The target is the exodeoxyribonuclease 7 small subunit of Legionella pneumophila.

Target sequence: MSKGIHFEQSITELEEIVRQLEKGELTLEESLKQFEKGISLARRCQNALNQAEQKIETLTGTDSNIELDSDEQTSD

Starting minibinder sequence: SGDAEIAALARRFLEWLLRLVRRLSPEEFRRARDRIVDVVIKHAGLAGVYYARRLVEERGDSKDGVIEILEQVIREVDAQ

Computed backbone of the complex, before any changes:
Amino acid sequence: MSKGIHFEQSITELEEIVRQLEKGELTLEESLKQFEKGISLARRCQNALNQAEQKIETLTGTDSNIELDSDEQTSD
Amino acid sequence: SGDAEIAALARRFLEWLLRLVRRLSPEEFRRARDRIVDVVIKHAGLAGVYYARRLVEERGDSKDGVIEILEQVIREVDAQ
Repeated sequence: MSKGIHFEQSITELEEIVRQLEKGELTLEESLKQFEKGISLARRCQNALNQAEQKIETLTGTDSNIELDSDEQTSD
Repeated sequence: SGDAEIAALARRFLEWLLRLVRRLSPEEFRRARDRIVDVVIKHAGLAGVYYARRLVEERGDSKDGVIEILEQVIREVDAQ
């Protein structure tokens, strides 16, 4: 079973937003909210794709858990 | 691919943004200008066009300018 079910659900939600816009029944405010929701959903889809690609690379074992990214800084 | 699906939907959003802006009165545009240009820039980026912010800085204060920006962005998306 593919782990892409959340991606496909988000694509379906994006298509629904387009259908609502295409009806031509939305006010200016409602249309703007749908455009903004579309951005949020599309970014979630891109993040899910990036995370899936990251997991595949980690599972292939090319890098042995080396995270040079250390966000913890003691500036005191 | 998933990236192509997102870009194709962003292109559809840009077309509907263009239709929305064309229908606005100048007063409606001015009230919503900042939100309109923000969604234009962001949907253009999702469609693979990254220079829309610069165009907005140059021409994004008027309704006609935003219409020209959207038409240019859509042509760029369709050329690629």

All structures and binding effects described here are computed, and await experimental confirmation.

When Asp3→Tyr, Phe13→Ala and Leu20→Phe are introduced into the binder's first helix, the predicted complex is weaker than with the starting design, which remains the reference. Tyr3 gains hydrogen bonds to target Asn50 and Glu53, and Phe20 adds target Leu32 to the leucine's contacts. Ala13, however, gives up the ring's packing against target Leu14, Ile17, Val18 and Leu21. The trial does not separate these effects.

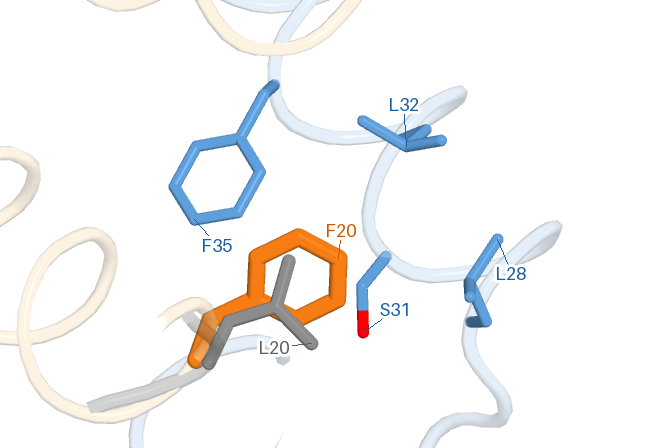
Leu20→Phe, with the old side chain gray, the new one orange, and target Leu28, Ser31, Leu32 and Phe35 blue. Throughout, dashed lines are the polar contacts of just the one model drawn; the text goes by what most predictions agree on, which may be fewer bonds.

The computed verdict on Phe13→Ala with Val39→Ile is slightly improved binding. Ala13 retains only target Phe35, while the isoleucine, in the second helix, keeps target Phe35 and Glu36 and reaches Leu32. Its extra carbon may offset the lost packing, and the ring at position 13 appears dispensable here. Both edits pass into the reference.

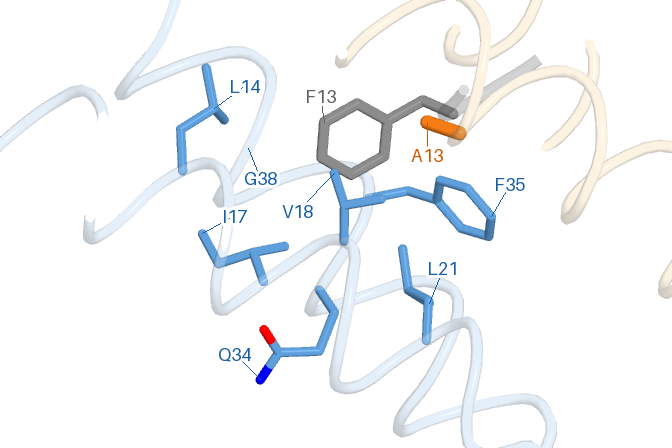
Phe13→Ala beside target Leu14, Ile17, Val18, Leu21 and Phe35.

Ile6→Met leaves the binder's modelled hold looser than that of the reference. In the first helix, Ile6 rests against target Cys45, whereas methionine also reaches Ala42 and Gln46. Wider contact brings no benefit, perhaps because a flexible chain costs more to order than a branched one.

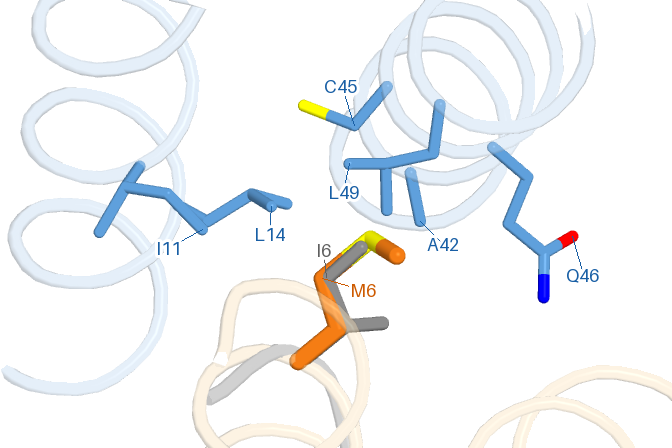
Ile6→Met beside target Ala42, Cys45 and Gln46.

With Glu5→Leu in the first helix, the predicted complex is about as tight as before. Glutamate only grazes target Phe7 and Ile11, while leucine settles against Ile11. This modest hydrophobic gain seems insufficient, and the edit is not kept.

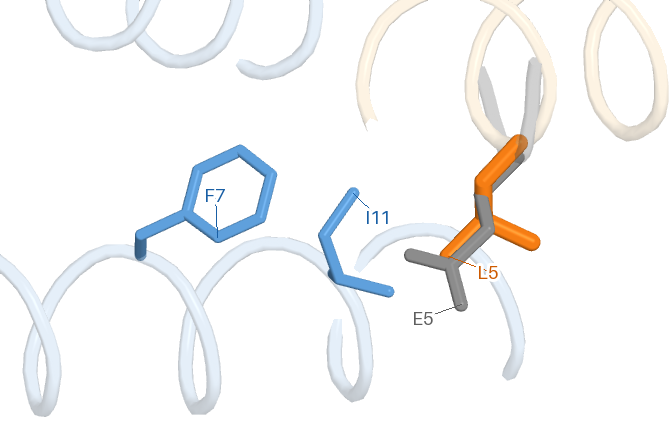
Glu5→Leu near target Phe7 and Ile11.

The verdict on Leu9→Ala is greatly reduced predicted binding. From the first helix, Leu9 spans target Leu14, Glu15 and Val18, of which alanine reaches only Leu14. A methyl group is probably too small to cover this largely nonpolar patch.

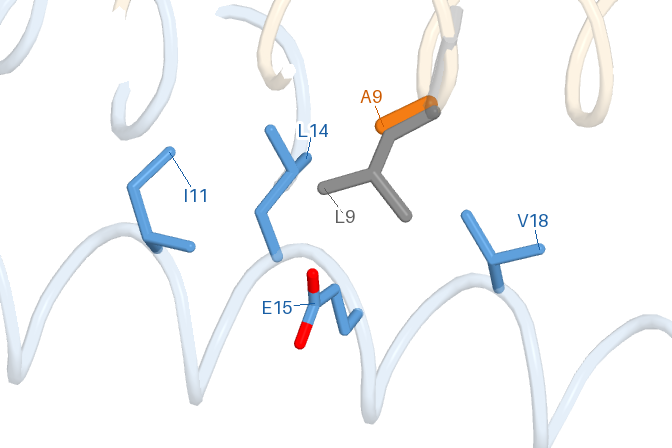
Leu9→Ala facing target Leu14, Glu15 and Val18.

Trp16→Asn with Glu28→Trp loosens the computed hold on the target. In the first helix, Asn16 stays against target Leu21 and Glu22 but lacks the indole's contact with Gly24 and its hydrogen bond to the Leu21 backbone. In the second, Trp28 lies against target Leu28, which glutamate scarcely reaches. Either edit could be responsible, and neither is retained.

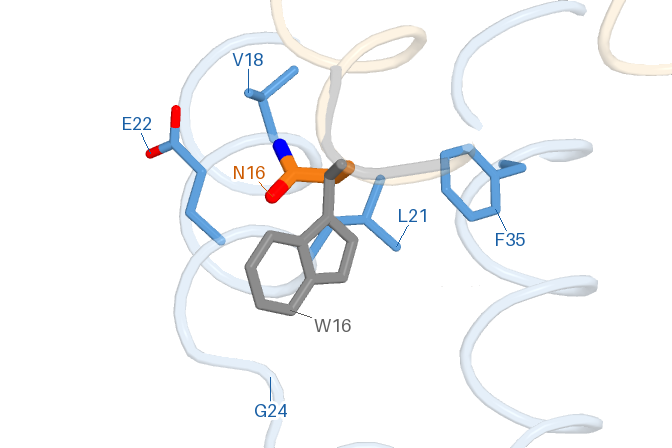
Trp16→Asn beside target Leu21, Glu22 and Gly24.

When Arg35→Thr enters the second helix, the modelled complex is much weaker. Threonine preserves the contact with target Leu32 but loses arginine's salt bridges to target Glu29 and Glu36. This acidic stretch appears to need a long, positively charged partner.

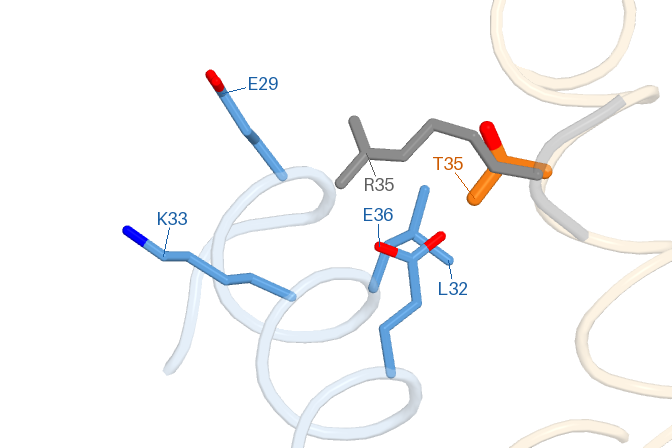
Arg35→Thr opposite target Glu29, Leu32 and Glu36.

For Ile6→His, the prediction is sharply reduced binding. Isoleucine contacts target Cys45, but the variant cannot be placed reliably on the target, so its contacts are unknown. A polar ring may suit this site poorly; together with the methionine result, this suggests a preference for a compact aliphatic side chain.

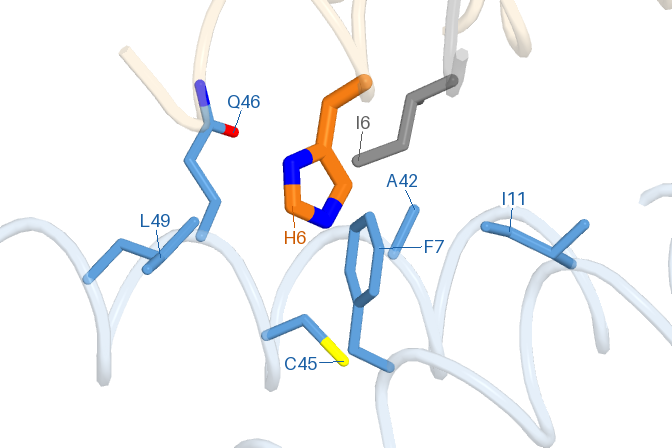
Ile6→His with target Ile11, Cys45 and Gln46.

Arg12→Lys, Ile39→Met and Lys42→Val together leave the predicted hold far looser. In the reference, Arg12 in the first helix pairs with target Glu15 and Glu22, binder Ile39 meets target Leu32, Phe35 and Glu36, and Lys42 in the second helix lies on target Ile39. No dependable arrangement emerges for the variant, so the loss cannot be traced to a particular contact.

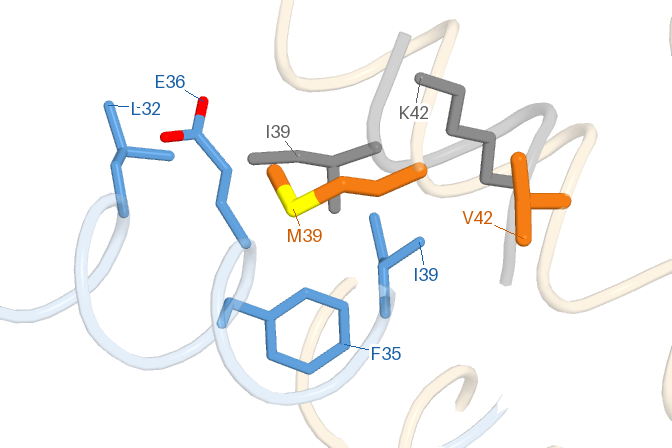
Ile39→Met and Lys42→Val with target Leu32, Phe35, Glu36 and Ile39.

When Leu17→Phe is made in the first helix, the complex is essentially no different in computed strength. Either side chain rests on target Phe35, and the larger ring finds no additional partner. The reference keeps leucine.

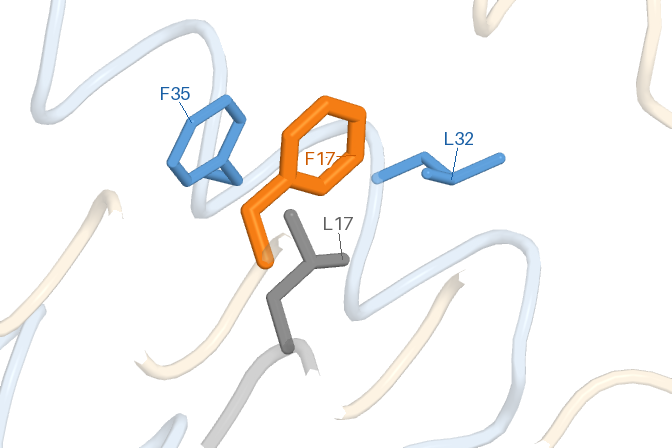
Leu17→Phe near target Leu32 and Phe35.

The modelled verdict on Leu17→Thr with His43→Leu is greatly reduced binding. Both original residues contact target Phe35, and His43, in the second helix, also meets target Ile39. The variant's position on the target is uncertain. A small, polar threonine could leave Phe35 poorly covered, although this trial cannot distinguish the edits.

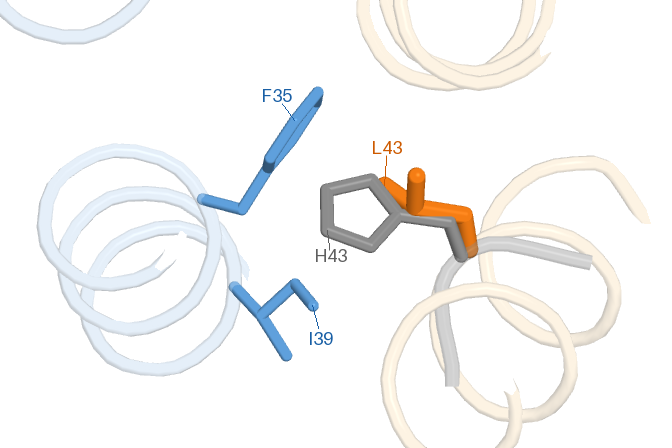
His43→Leu with target Phe35 and Ile39.

Arg35→Tyr with Lys42→Phe leaves the expected hold much looser. Aromatic rings replace the arginine that pairs with target Glu29 and Glu36 and the lysine that lies on target Ile39, and no trustworthy bound structure results. Lost charge pairing would agree with Arg35→Thr, though Phe42 may contribute.

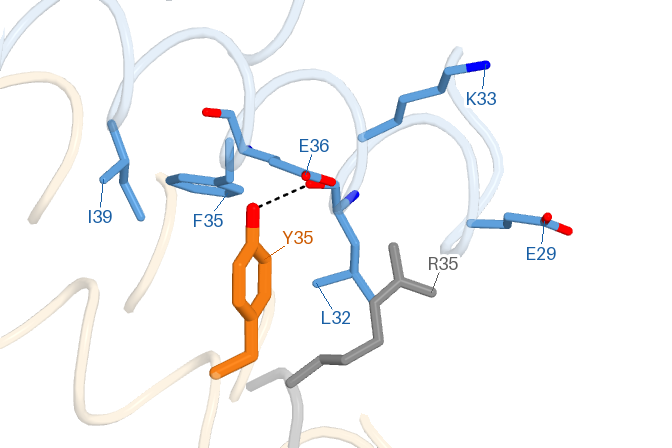
Arg35→Tyr with target Glu29, Leu32 and Glu36.

With Glu28→Ser and His43→Ile in the second helix, the predicted complex is probably weaker. Position 28 remains at the margin of target Leu28, while Ile43 keeps target Ile39 but loses Phe35. Binder Leu9 also slips from target Glu15 and Val18, so any penalty may be spread across the interface. The reference stands.

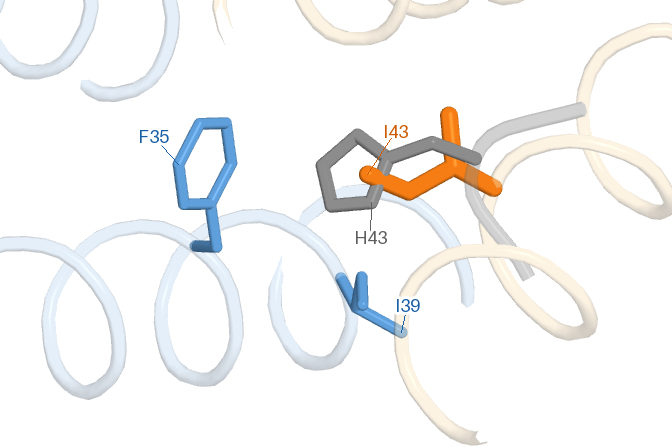
His43→Ile beside target Phe35 and Ile39.

The verdict on Glu5→Arg is improved predicted binding. Where glutamate hardly engages the target, arginine forms a salt bridge with target Glu8 and lies against Ile11. Leucine reaches the same Ile11 without benefit, so charge pairing is the likely source of the gain. Arg5 joins the reference.

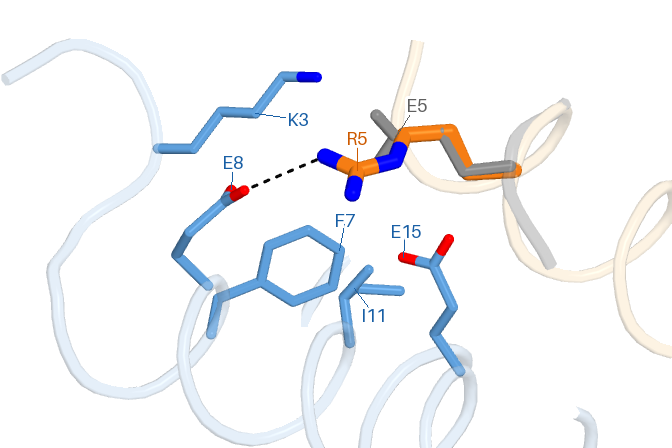
Glu5→Arg near target Phe7, Glu8 and Ile11.

Asp3→Arg leaves the computed hold about as it was. Aspartate only skims target Gln46 and Leu49, whereas arginine contacts Leu49 and Leu68, hydrogen-bonds to Asn50, and makes a backbone hydrogen bond with Asp76. Contacts with the target's possibly mobile tail may be worth little, and the variant is set aside.

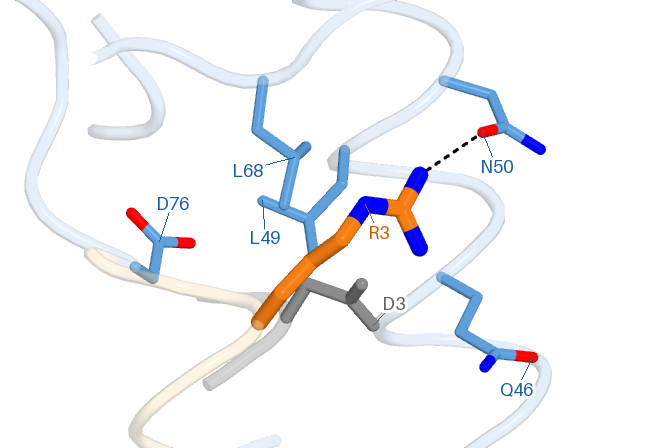
Asp3→Arg with target Leu49, Asn50, Leu68 and Asp76.

When Ala32→Asn is introduced into the second helix, the modelled complex is no tighter or weaker to speak of. Alanine just brushes target Leu28 and Leu32, and asparagine makes fuller contact with Leu32. A polar amide presumably gains little against leucine, and Ala32 stays.

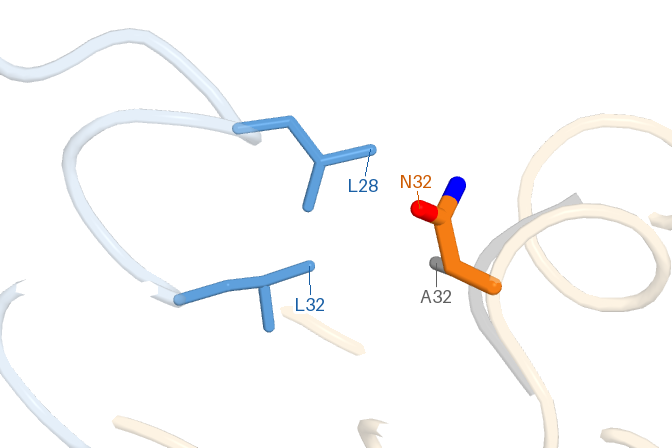
Ala32→Asn near target Leu28 and Leu32.

The computed verdict on Asp3→Arg, Trp16→Ala and His43→Leu together is improved binding, and all three enter the reference. Arg3 contacts target Leu49 and Asn50 and now forms a salt bridge with Glu53. Ala16 stays against target Leu21 and Glu22 without tryptophan's backbone hydrogen bond, and Leu43 offers target Phe35 and Ile39 a wholly nonpolar surface in place of histidine. No edit can be credited alone, but leucine's acceptance here points to Thr17, or its pairing with Leu43, as the earlier liability.

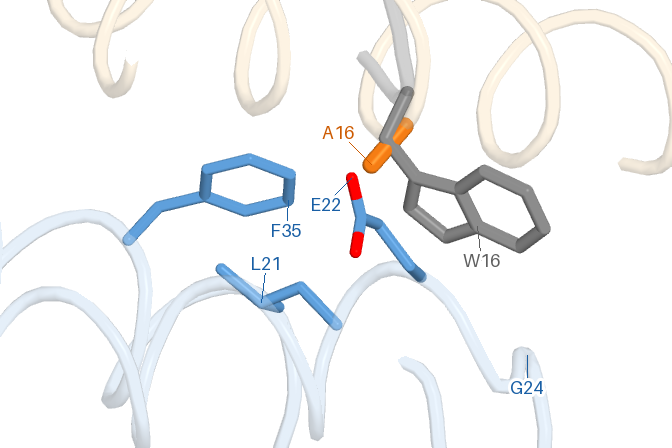
Trp16→Ala beside target Leu21, Glu22 and Gly24.

Arg3→Thr, Arg12→Tyr and Ala16→Tyr leave the predicted hold much like that of the reference. Thr3 trades arginine's contacts for a hydrogen bond to target Gln46, and Tyr12 forfeits the salt bridges to target Glu15 and Glu22. Meanwhile, Tyr16 adds target Val18, and binder Arg19 hydrogen-bonds to the backbone of target Glu22. Gains and losses may cancel, and the edits are not carried forward.

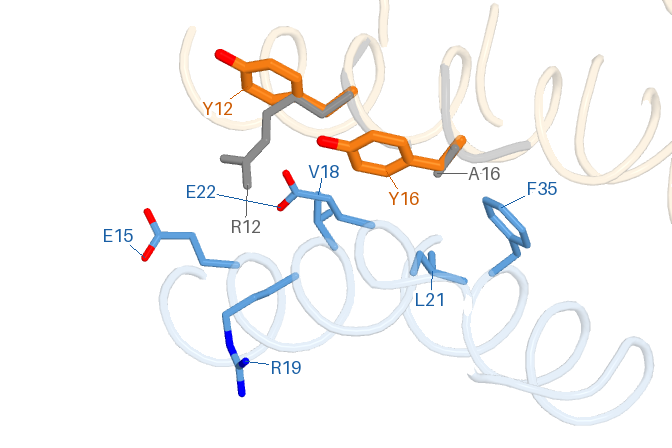
Ala16→Tyr and Arg12→Tyr opposite target Glu15, Val18, Leu21 and Glu22.

With Leu43→Ile, the complex is expected to be about equally tight. Both isomers cover target Phe35 and Ile39, so branching seems to matter little in this background, although isoleucine misses Phe35 in the earlier trial with Ser28. Leucine is retained.

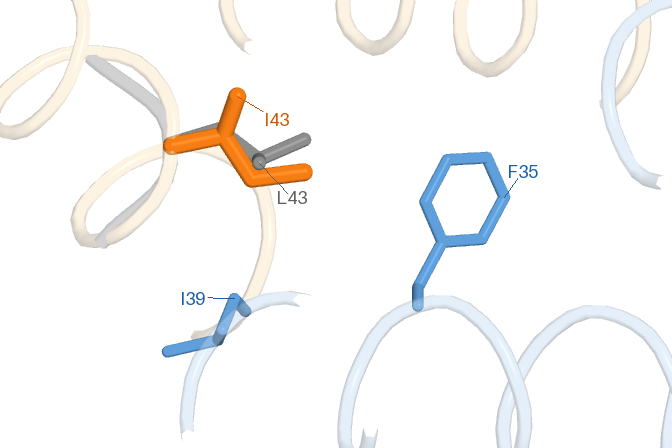
Leu43→Ile beside target Phe35 and Ile39.

The best design overall carries Asp3→Arg, Glu5→Arg, Phe13→Ala, Trp16→Ala, Val39→Ile and His43→Leu, and is predicted to bind far better than the starting design, through a confidently modelled interface.

Final sequence: SGRARIAALARRALEALLRLVRRLSPEEFRRARDRIVDIVIKLAGLAGVYYARRLVEERGDSKDGVIEILEQVIREVDAQ

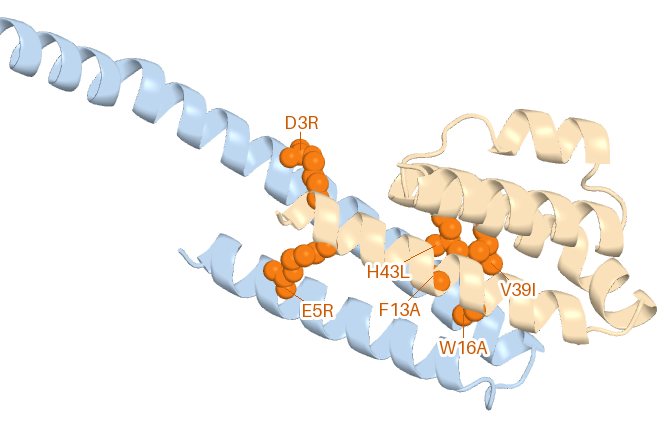
The whole final complex, with the target pale blue, the binder pale orange, and side chains that differ from the start as orange spheres.

The predictions favor a binder that covers the target's nonpolar helical surface with aliphatic side chains. Binder Ile6 meets target Ile11 and Cys45, Leu9 covers target Leu14 and Val18, and binder positions 17, 39 and 43 surround target Phe35. Leucine or phenylalanine serves at 17, isoleucine at 39, and leucine or isoleucine at 43. Large aromatic residues at 13 and 16 are dispensable, at least alongside the edits that accompany their replacement by alanine.

Around this core, the predictions favor arginine facing the target's glutamates, most clearly at binder position 35, opposite Glu29 and Glu36, and at position 5, opposite Glu8. The arginines at 3 and 12 also form salt bridges but appear replaceable when other contacts compensate. The changes to avoid are shortening Leu9, placing methionine or histidine at 6, removing the long cationic side chain at 35 and, less certainly, putting a small polar residue at 17.